Client: I have a nanobody designed against a halobacterial output domain-containing protein. How does it sit on its target?

Target sequence: METEPTTDRLTLHESTSTHQADPDTPPSEAVIDAIAADSSFDALELADEFGPLYDVIDPSALDSLFQSTAGADRCVGSVTFEYAGYRVGVDQTGRVELATLE

Starting design: QVQLVESGGGMVQPGGSLRLSCAASGFSVYDYNMSWVRRAPGKGPEWVSTIFGGRNIKSYAESVEGRFTISRDNAKNTLYLQMNSLKPEDTALYYCAKGDDGSFQLEPSYWGQGTQVTVSS

Predicted starting complex, target first:
């Protein structure tokens, strides 16, 4: 995906979409599900076309960051990265925000 | 033996900046998830930021997003936290924490001694 810099200013204003995963869905699965729902790819096609998610971010670390533990405040915040042509944001509630890069 | 030594804390006015450092030994900071955690007086630990092992992916607590930046220098084996636009509620003892491969844990055995940040209004 190569684009010319001057016209690419408009791609920096890509539309965003928001997806909400079920409470029991790990963040790593929530990301894949959101991208599949927002794109023309299903989960297997995403991995074939862009490589598995773990090439970008460790899914076990992502999933454990927001885990609640007894007696401790859970992490409240977000992780942002790029995968499959999207800027991805995922938070502690399973909300996934996607912005297309092209 | 894993060791983490935090430094760079101090007293600052609201709106000021500080840069915290965490010198690590016994492991490479690039290979592990590295976090900043803070503890305000009378409160439990609060996660601040993580940089993921083997990648340059960064995450931030909602309370610091846009104001703090985590980074590392692999040649110096040092983790940093650049803190800008500091507020009184940022007053805390700041710890650097090492995570396990493939998991994230906020346990004291993987923390340094901490460096104090005080933002007085």

Consultant: Its CDR2 covers a hydrophobic patch. Numbering each chain sequentially, without an antibody scheme, binder F52 rests against target I57, A61 and V79, binder I57 against target V56, I57 and F81, and binder S59 against target V79. Binder R55 hydrogen-bonds to the backbone of target Y54 and V56.

In the framework, Y60 and E62 form backbone hydrogen bonds with target S78 and V76 respectively, while W47 leans on target L65 and C75. From CDR3, F104 meets target S64, L65 and C75. All structures and binding effects here are computed, with no binder made or measured.

Client: What happens with I57V and S59T together in the binder?

Consultant: That mutant is predicted to impair binding greatly. The original residues touch target V56, I57, V79 and F81. Valine removes a carbon at one position and threonine adds a methyl group at the other, but no reliable pose emerges to show which matters. The starting sequence remains the working design.

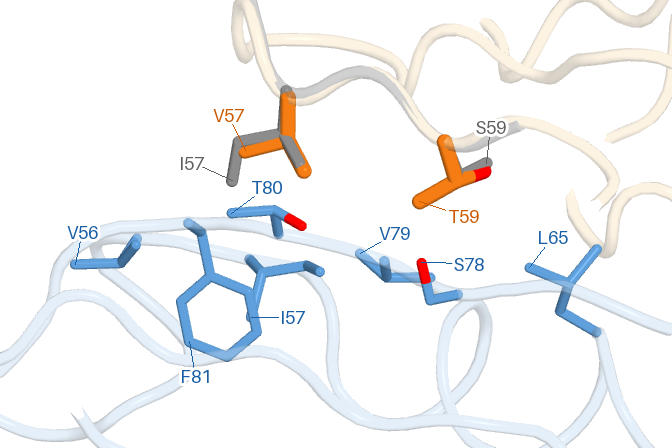
I57V and S59T laid onto the earlier pose, with old side chains gray, new ones orange, and target residues including V56, I57, V79 and F81 blue. Only one of the repeated predictions is pictured each time, with dashes for its possible hydrogen bonds; the description keeps to bonds found in a majority of the models.

Client: How about R55L with G102M?

Consultant: The pair is predicted to impair binding. Leucine still touches target V56 but cannot make arginine's hydrogen bonds to the target backbone. Methionine reaches target C75, where glycine only grazes target D58, S60 and A61. Meanwhile, binder F104 loses its hydrogen bond to target S64 and its contact with L65. The losses plausibly outweigh the gain.

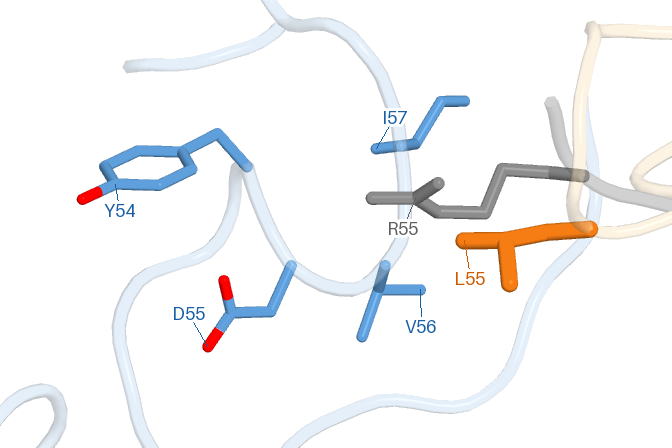
R55L beside target Y54, D55, V56 and I57.

Client: And F52M combined with I57V?

Consultant: These are predicted to impair binding severely. Both original side chains lie on the patch around target I57, and the mutant cannot be placed with confidence. Trading a flat ring for a flexible chain may weaken that packing, though the pair does not isolate either mutation.

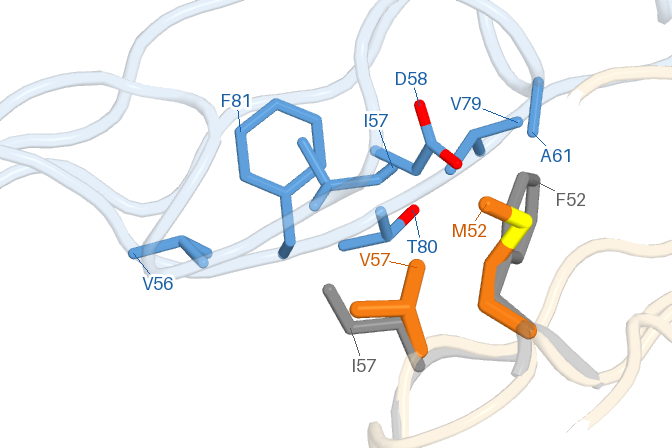
F52M and I57V laid onto the earlier pose, near target V56, I57, A61 and V79.

Client: What do D101E and F104Y do in CDR3?

Consultant: They are predicted to impair binding. Binder D101 has no lasting target contact, whereas F104 lies against target S64, L65 and C75. Tyrosine's hydroxyl might be awkward there, but the mutant's placement is uncertain, and the longer acid could also affect the loop.

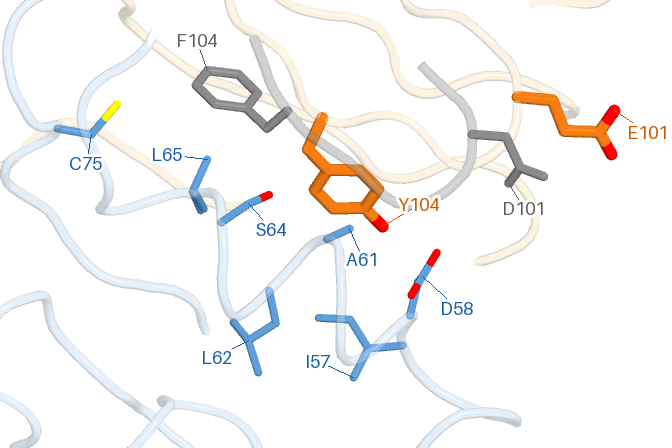
F104Y and D101E with target A61, S64, L65 and C75.

Client: Suppose F52L comes with S59Y?

Consultant: Together they are predicted to impair binding sharply. Both original residues touch target V79. Leucine removes an aromatic face, while tyrosine puts a large ring in place of a small serine. Either could spoil the fit, and there is no dependable pose to distinguish them.

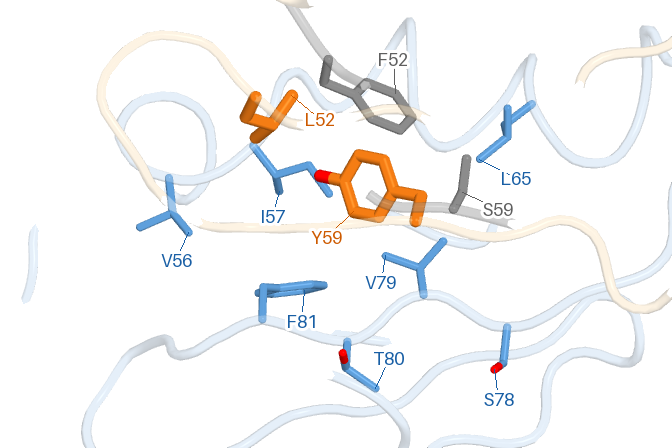
F52L and S59Y near target I57, L65, V79 and F81.

Client: What about I57N alongside F104Y?

Consultant: This combination is predicted to impair binding greatly, leaving no clear placement. Both mutations add polarity at largely hydrophobic contacts. Asparagine seems a poor substitute for isoleucine against target V56, I57 and F81, since burying an unpaired amide is costly, but its own share is unknown.

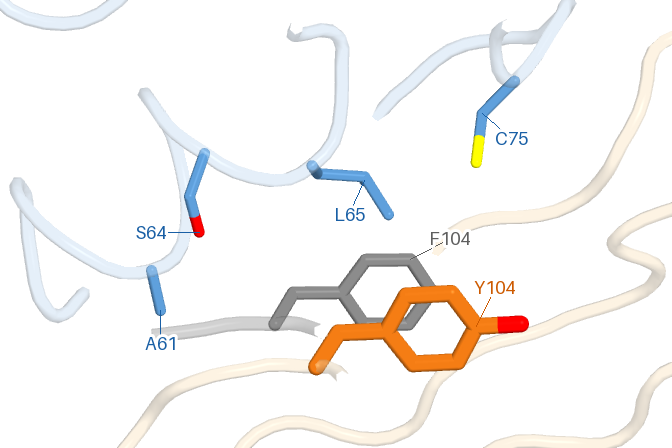
F104Y laid onto the earlier pose, beside target A61, S64, L65 and C75.

Client: What does S59T do alone?

Consultant: By itself it is predicted to impair binding severely. Serine fits against target V79, while the threonine mutant has no trustworthy pose. I infer that the starting arrangement leaves little room for a branch so close to the backbone.

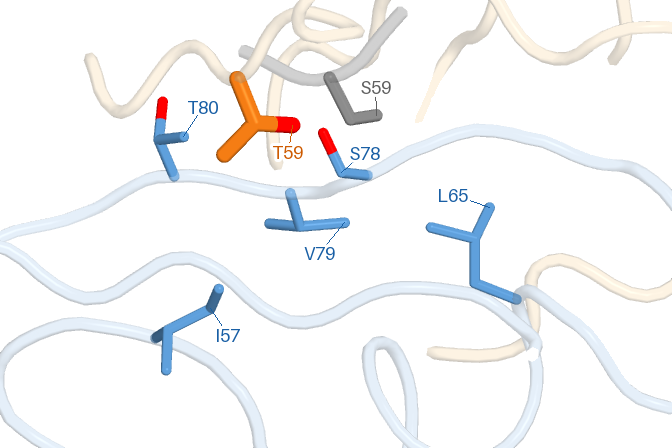
S59T next to target S78, V79 and T80.

Client: And G102T alone?

Consultant: Predicted binding is essentially unchanged. Glycine skims target D58, S60 and A61, and threonine does likewise while also brushing S64. The position appears to tolerate a small side chain without gaining useful packing, so the mutation is not kept.

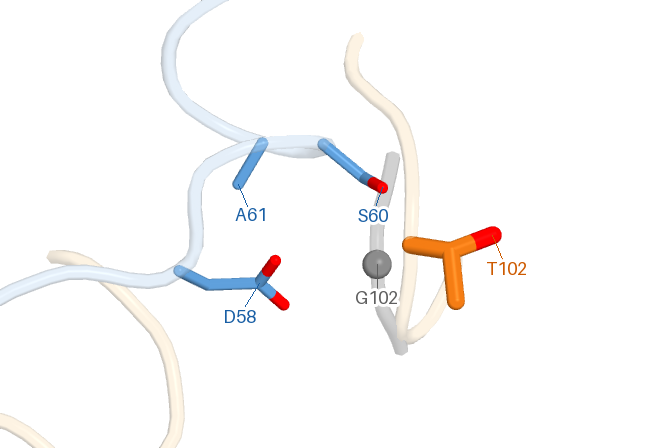
G102T near target D58, S60 and A61.

Client: How does S59N with S103L fare?

Consultant: It is predicted to impair binding greatly. Binder S59 touches target V79, while S103 only brushes target A61 and S64. With both enlarged, no convincing pose remains. Crowding at binder position 59 would agree with the threonine result, although leucine may contribute.

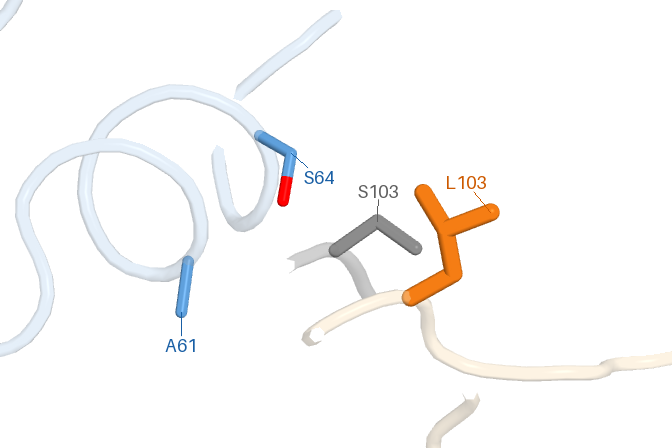
S103L laid onto the earlier pose, beside target A61 and S64.

Client: What about I57V on its own?

Consultant: I57V is predicted to improve binding, and this mutant becomes the working design. Valine keeps isoleucine's contacts with target I57 and F81 but gives up target V56. A smaller hydrophobic group may settle more comfortably, though the contacts alone do not explain the gain. The earlier losses with I57V now point toward its partners, S59T and F52M.

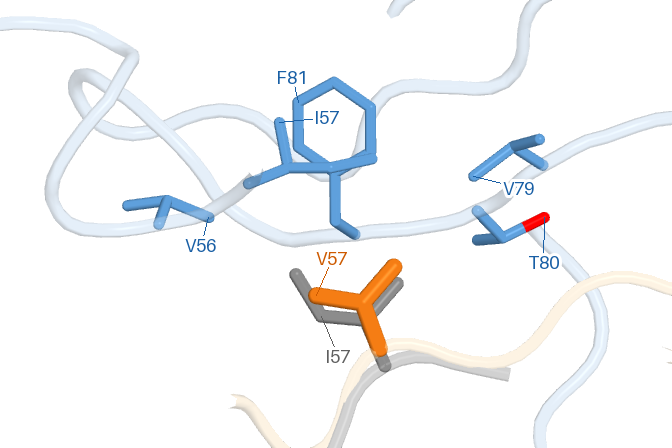
I57V among target V56, I57, V79 and F81.

Client: From there, what does F52H do?

Consultant: Histidine is predicted to impair binding severely. Phenylalanine covers target I57, A61 and V79, and its replacement yields no reliable placement. These nonpolar neighbours probably prefer a large hydrophobic ring to a smaller polar one, which also fits the mutants carrying methionine or leucine here.

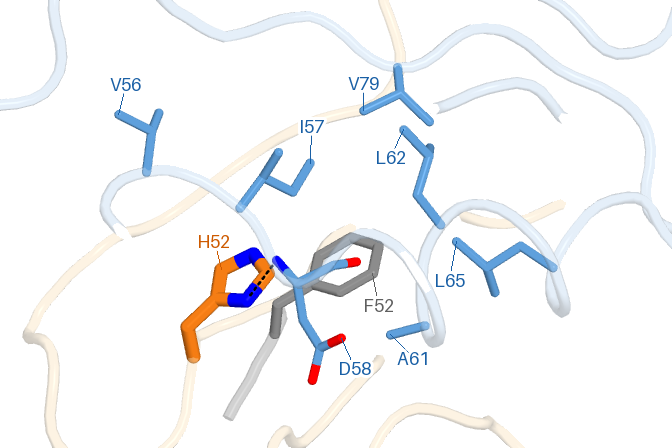
F52H with target I57, A61, L65 and V79.

Client: And K58M together with S59T?

Consultant: This pair is predicted to improve binding, and both join I57V in the working design. Lysine hardly reaches target V79 and T80, whereas methionine lies against T80 and forms a backbone-to-backbone hydrogen bond with it. Threonine retains the contact with target V79. The pose also shifts: binder W47 moves from target L65 and C75 to R74 and V76, and binder F52 exchanges target I57 for L65.

Only K58M separates this mutant from the earlier I57V and S59T pair, so it makes the difference in that background. Perhaps the shifted pose gives threonine room.

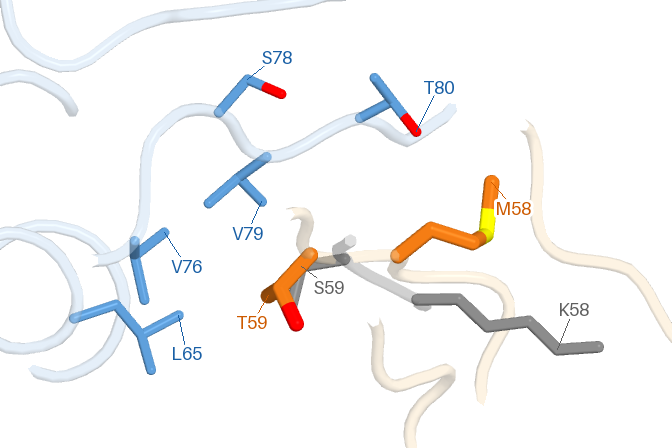
S59T and K58M alongside target V76, S78, V79 and T80.

Client: What if the binder takes V57Y and T59Y?

Consultant: The tyrosines are predicted to impair binding greatly. Valine sits against target I57 and F81, and threonine against target V79. The mutant has no credible pose, possibly because bulky rings hold the binder too far from the target strand for backbone pairing.

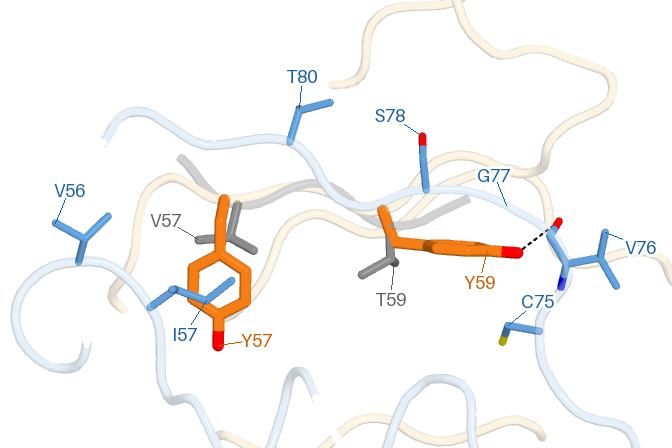
T59Y and V57Y near target V56, I57, S78 and T80.

Client: How about V57T plus L106E?

Consultant: Those mutations are predicted to impair binding sharply, with no secure placement. Threonine resembles valine in shape but brings a hydroxyl toward target I57 and F81. Binder L106 touches target R74 and hydrogen-bonds to it through the backbone. Glutamate might seem suited to arginine, yet any attraction apparently fails to compensate. Lost hydrophobic contact at either site could be responsible.

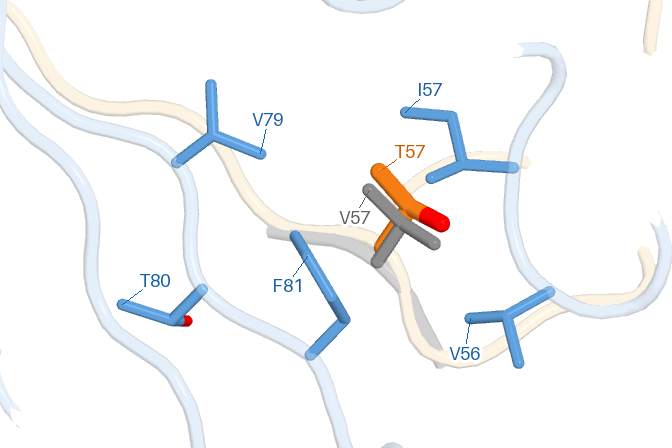
V57T laid onto the earlier pose, near target I57, V79 and F81.

Client: Does S109A change anything?

Consultant: Binding is predicted to stay about the same. Neither serine nor alanine makes a persistent target contact here, so the hydroxyl seems unimportant to the interface. The working design keeps serine.

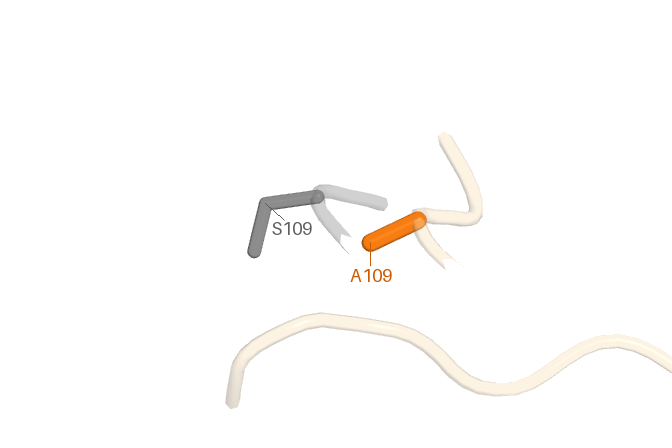
S109A, with no target residue close enough to draw.

Client: What comes of G102A with F104W?

Consultant: They are predicted to improve binding, and both enter the working design. In the shifted pose, binder F104 lies on target I57 and A61. Tryptophan keeps those contacts and extends to target D58, while binder position 102 makes no steady contact before or after. Elsewhere, binder L106 gains target L65, and binder R55 loses its hydrogen bond to the backbone of target V56. The broader ring is a plausible cause, but alanine could also help by stiffening the loop.

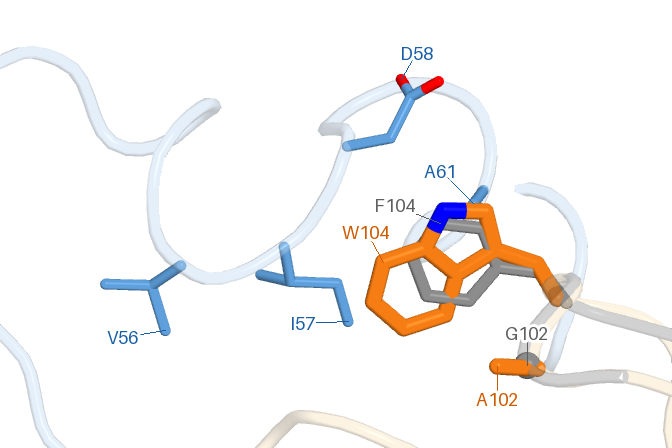
F104W and G102A beside target V56, I57, D58 and A61.

Client: And S109A in this new background?

Consultant: Again, there is no appreciable change in predicted binding. The position still has no stable contact with the target as either residue, and the mutation is left out.

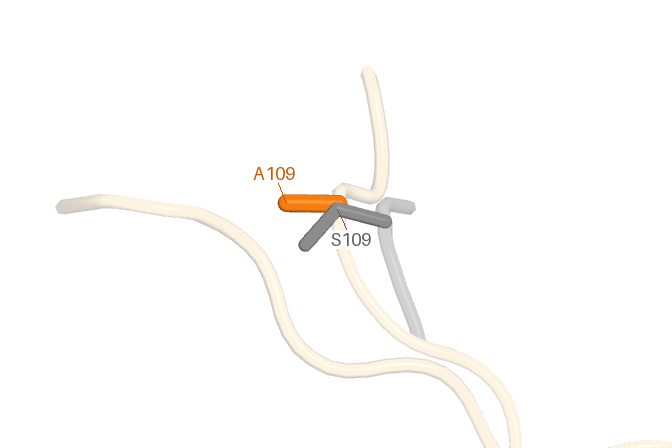
S109A, without any target residue near enough to be shown.

Client: What about V57F in the binder?

Consultant: Phenylalanine is predicted to impair binding severely. Valine touches target I57, whereas the mutant cannot be positioned reliably. Both side chains are nonpolar, so size or shape is the likely problem, consistent with valine's advantage over isoleucine.

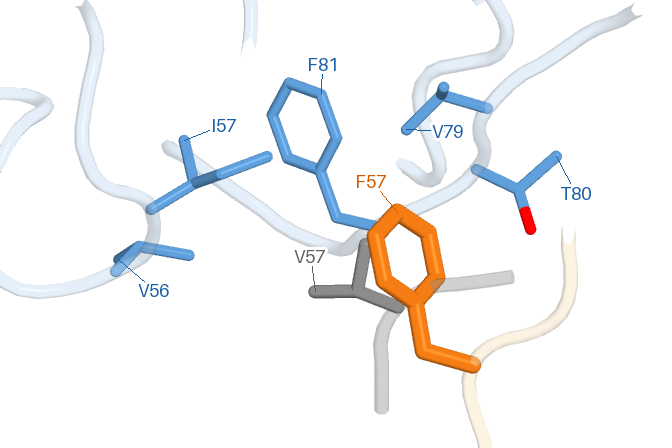
V57F among target V56, I57, V79 and F81.

Client: And V57Y with M58S?

Consultant: That mutant is predicted to impair binding greatly and has no well-defined pose. Binder V57 contacts target I57, and binder M58 pairs its backbone with target T80. Serine could in principle keep that bond, while tyrosine probably crowds the site as phenylalanine seems to. A cost from M58S remains possible.

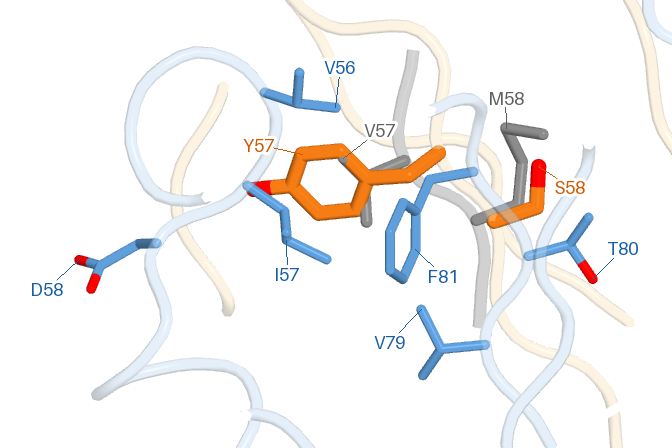
V57Y and M58S with target I57, V79, T80 and F81.

Client: Which design comes out best overall?

Consultant: The working design carrying I57V, K58M, S59T, G102A and F104W. Together these are predicted to improve binding greatly over the start, with a confidently modelled interface.

Final design: QVQLVESGGGMVQPGGSLRLSCAASGFSVYDYNMSWVRRAPGKGPEWVSTIFGGRNVMTYAESVEGRFTISRDNAKNTLYLQMNSLKPEDTALYYCAKGDDASWQLEPSYWGQGTQVTVSS

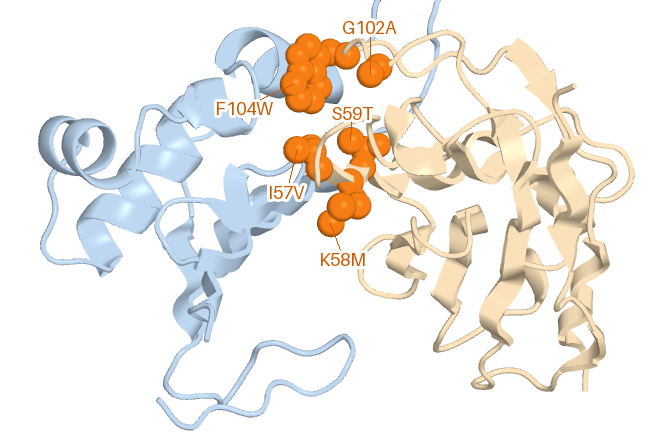
The whole final complex, with the target pale blue, the binder pale orange and side chains that differ from the start as orange spheres.

Client: So what does this target want from a binder?

Consultant: The predictions favor backbone pairing along its strand and the adjoining loop, with hydrophobic packing alongside. Binder M58 pairs with target T80, binder Y60 with target G77 and S78, and binder E62 with target C75, while also hydrogen-bonding to target Q92. Binder E65 touches target G77 and S78 but lies near the like charge of target D91, with unknown effect.

For packing, they favor aromatic residues at binder W47, against target R74 and V76, at binder F52, against target L65, and at binder W104, against target I57, D58 and A61. That tryptophan's benefit is seen only together with A102. Binder L106 adds nonpolar contact with target L65 and R74. Near the strand, compact residues do best: valine at binder position 57, and at 59 either serine or, with M58 beside it, threonine.

They argue against aromatic or polar residues at binder position 57, bulk at 59, and replacing the phenylalanine at 52, though some of that evidence comes from paired mutations.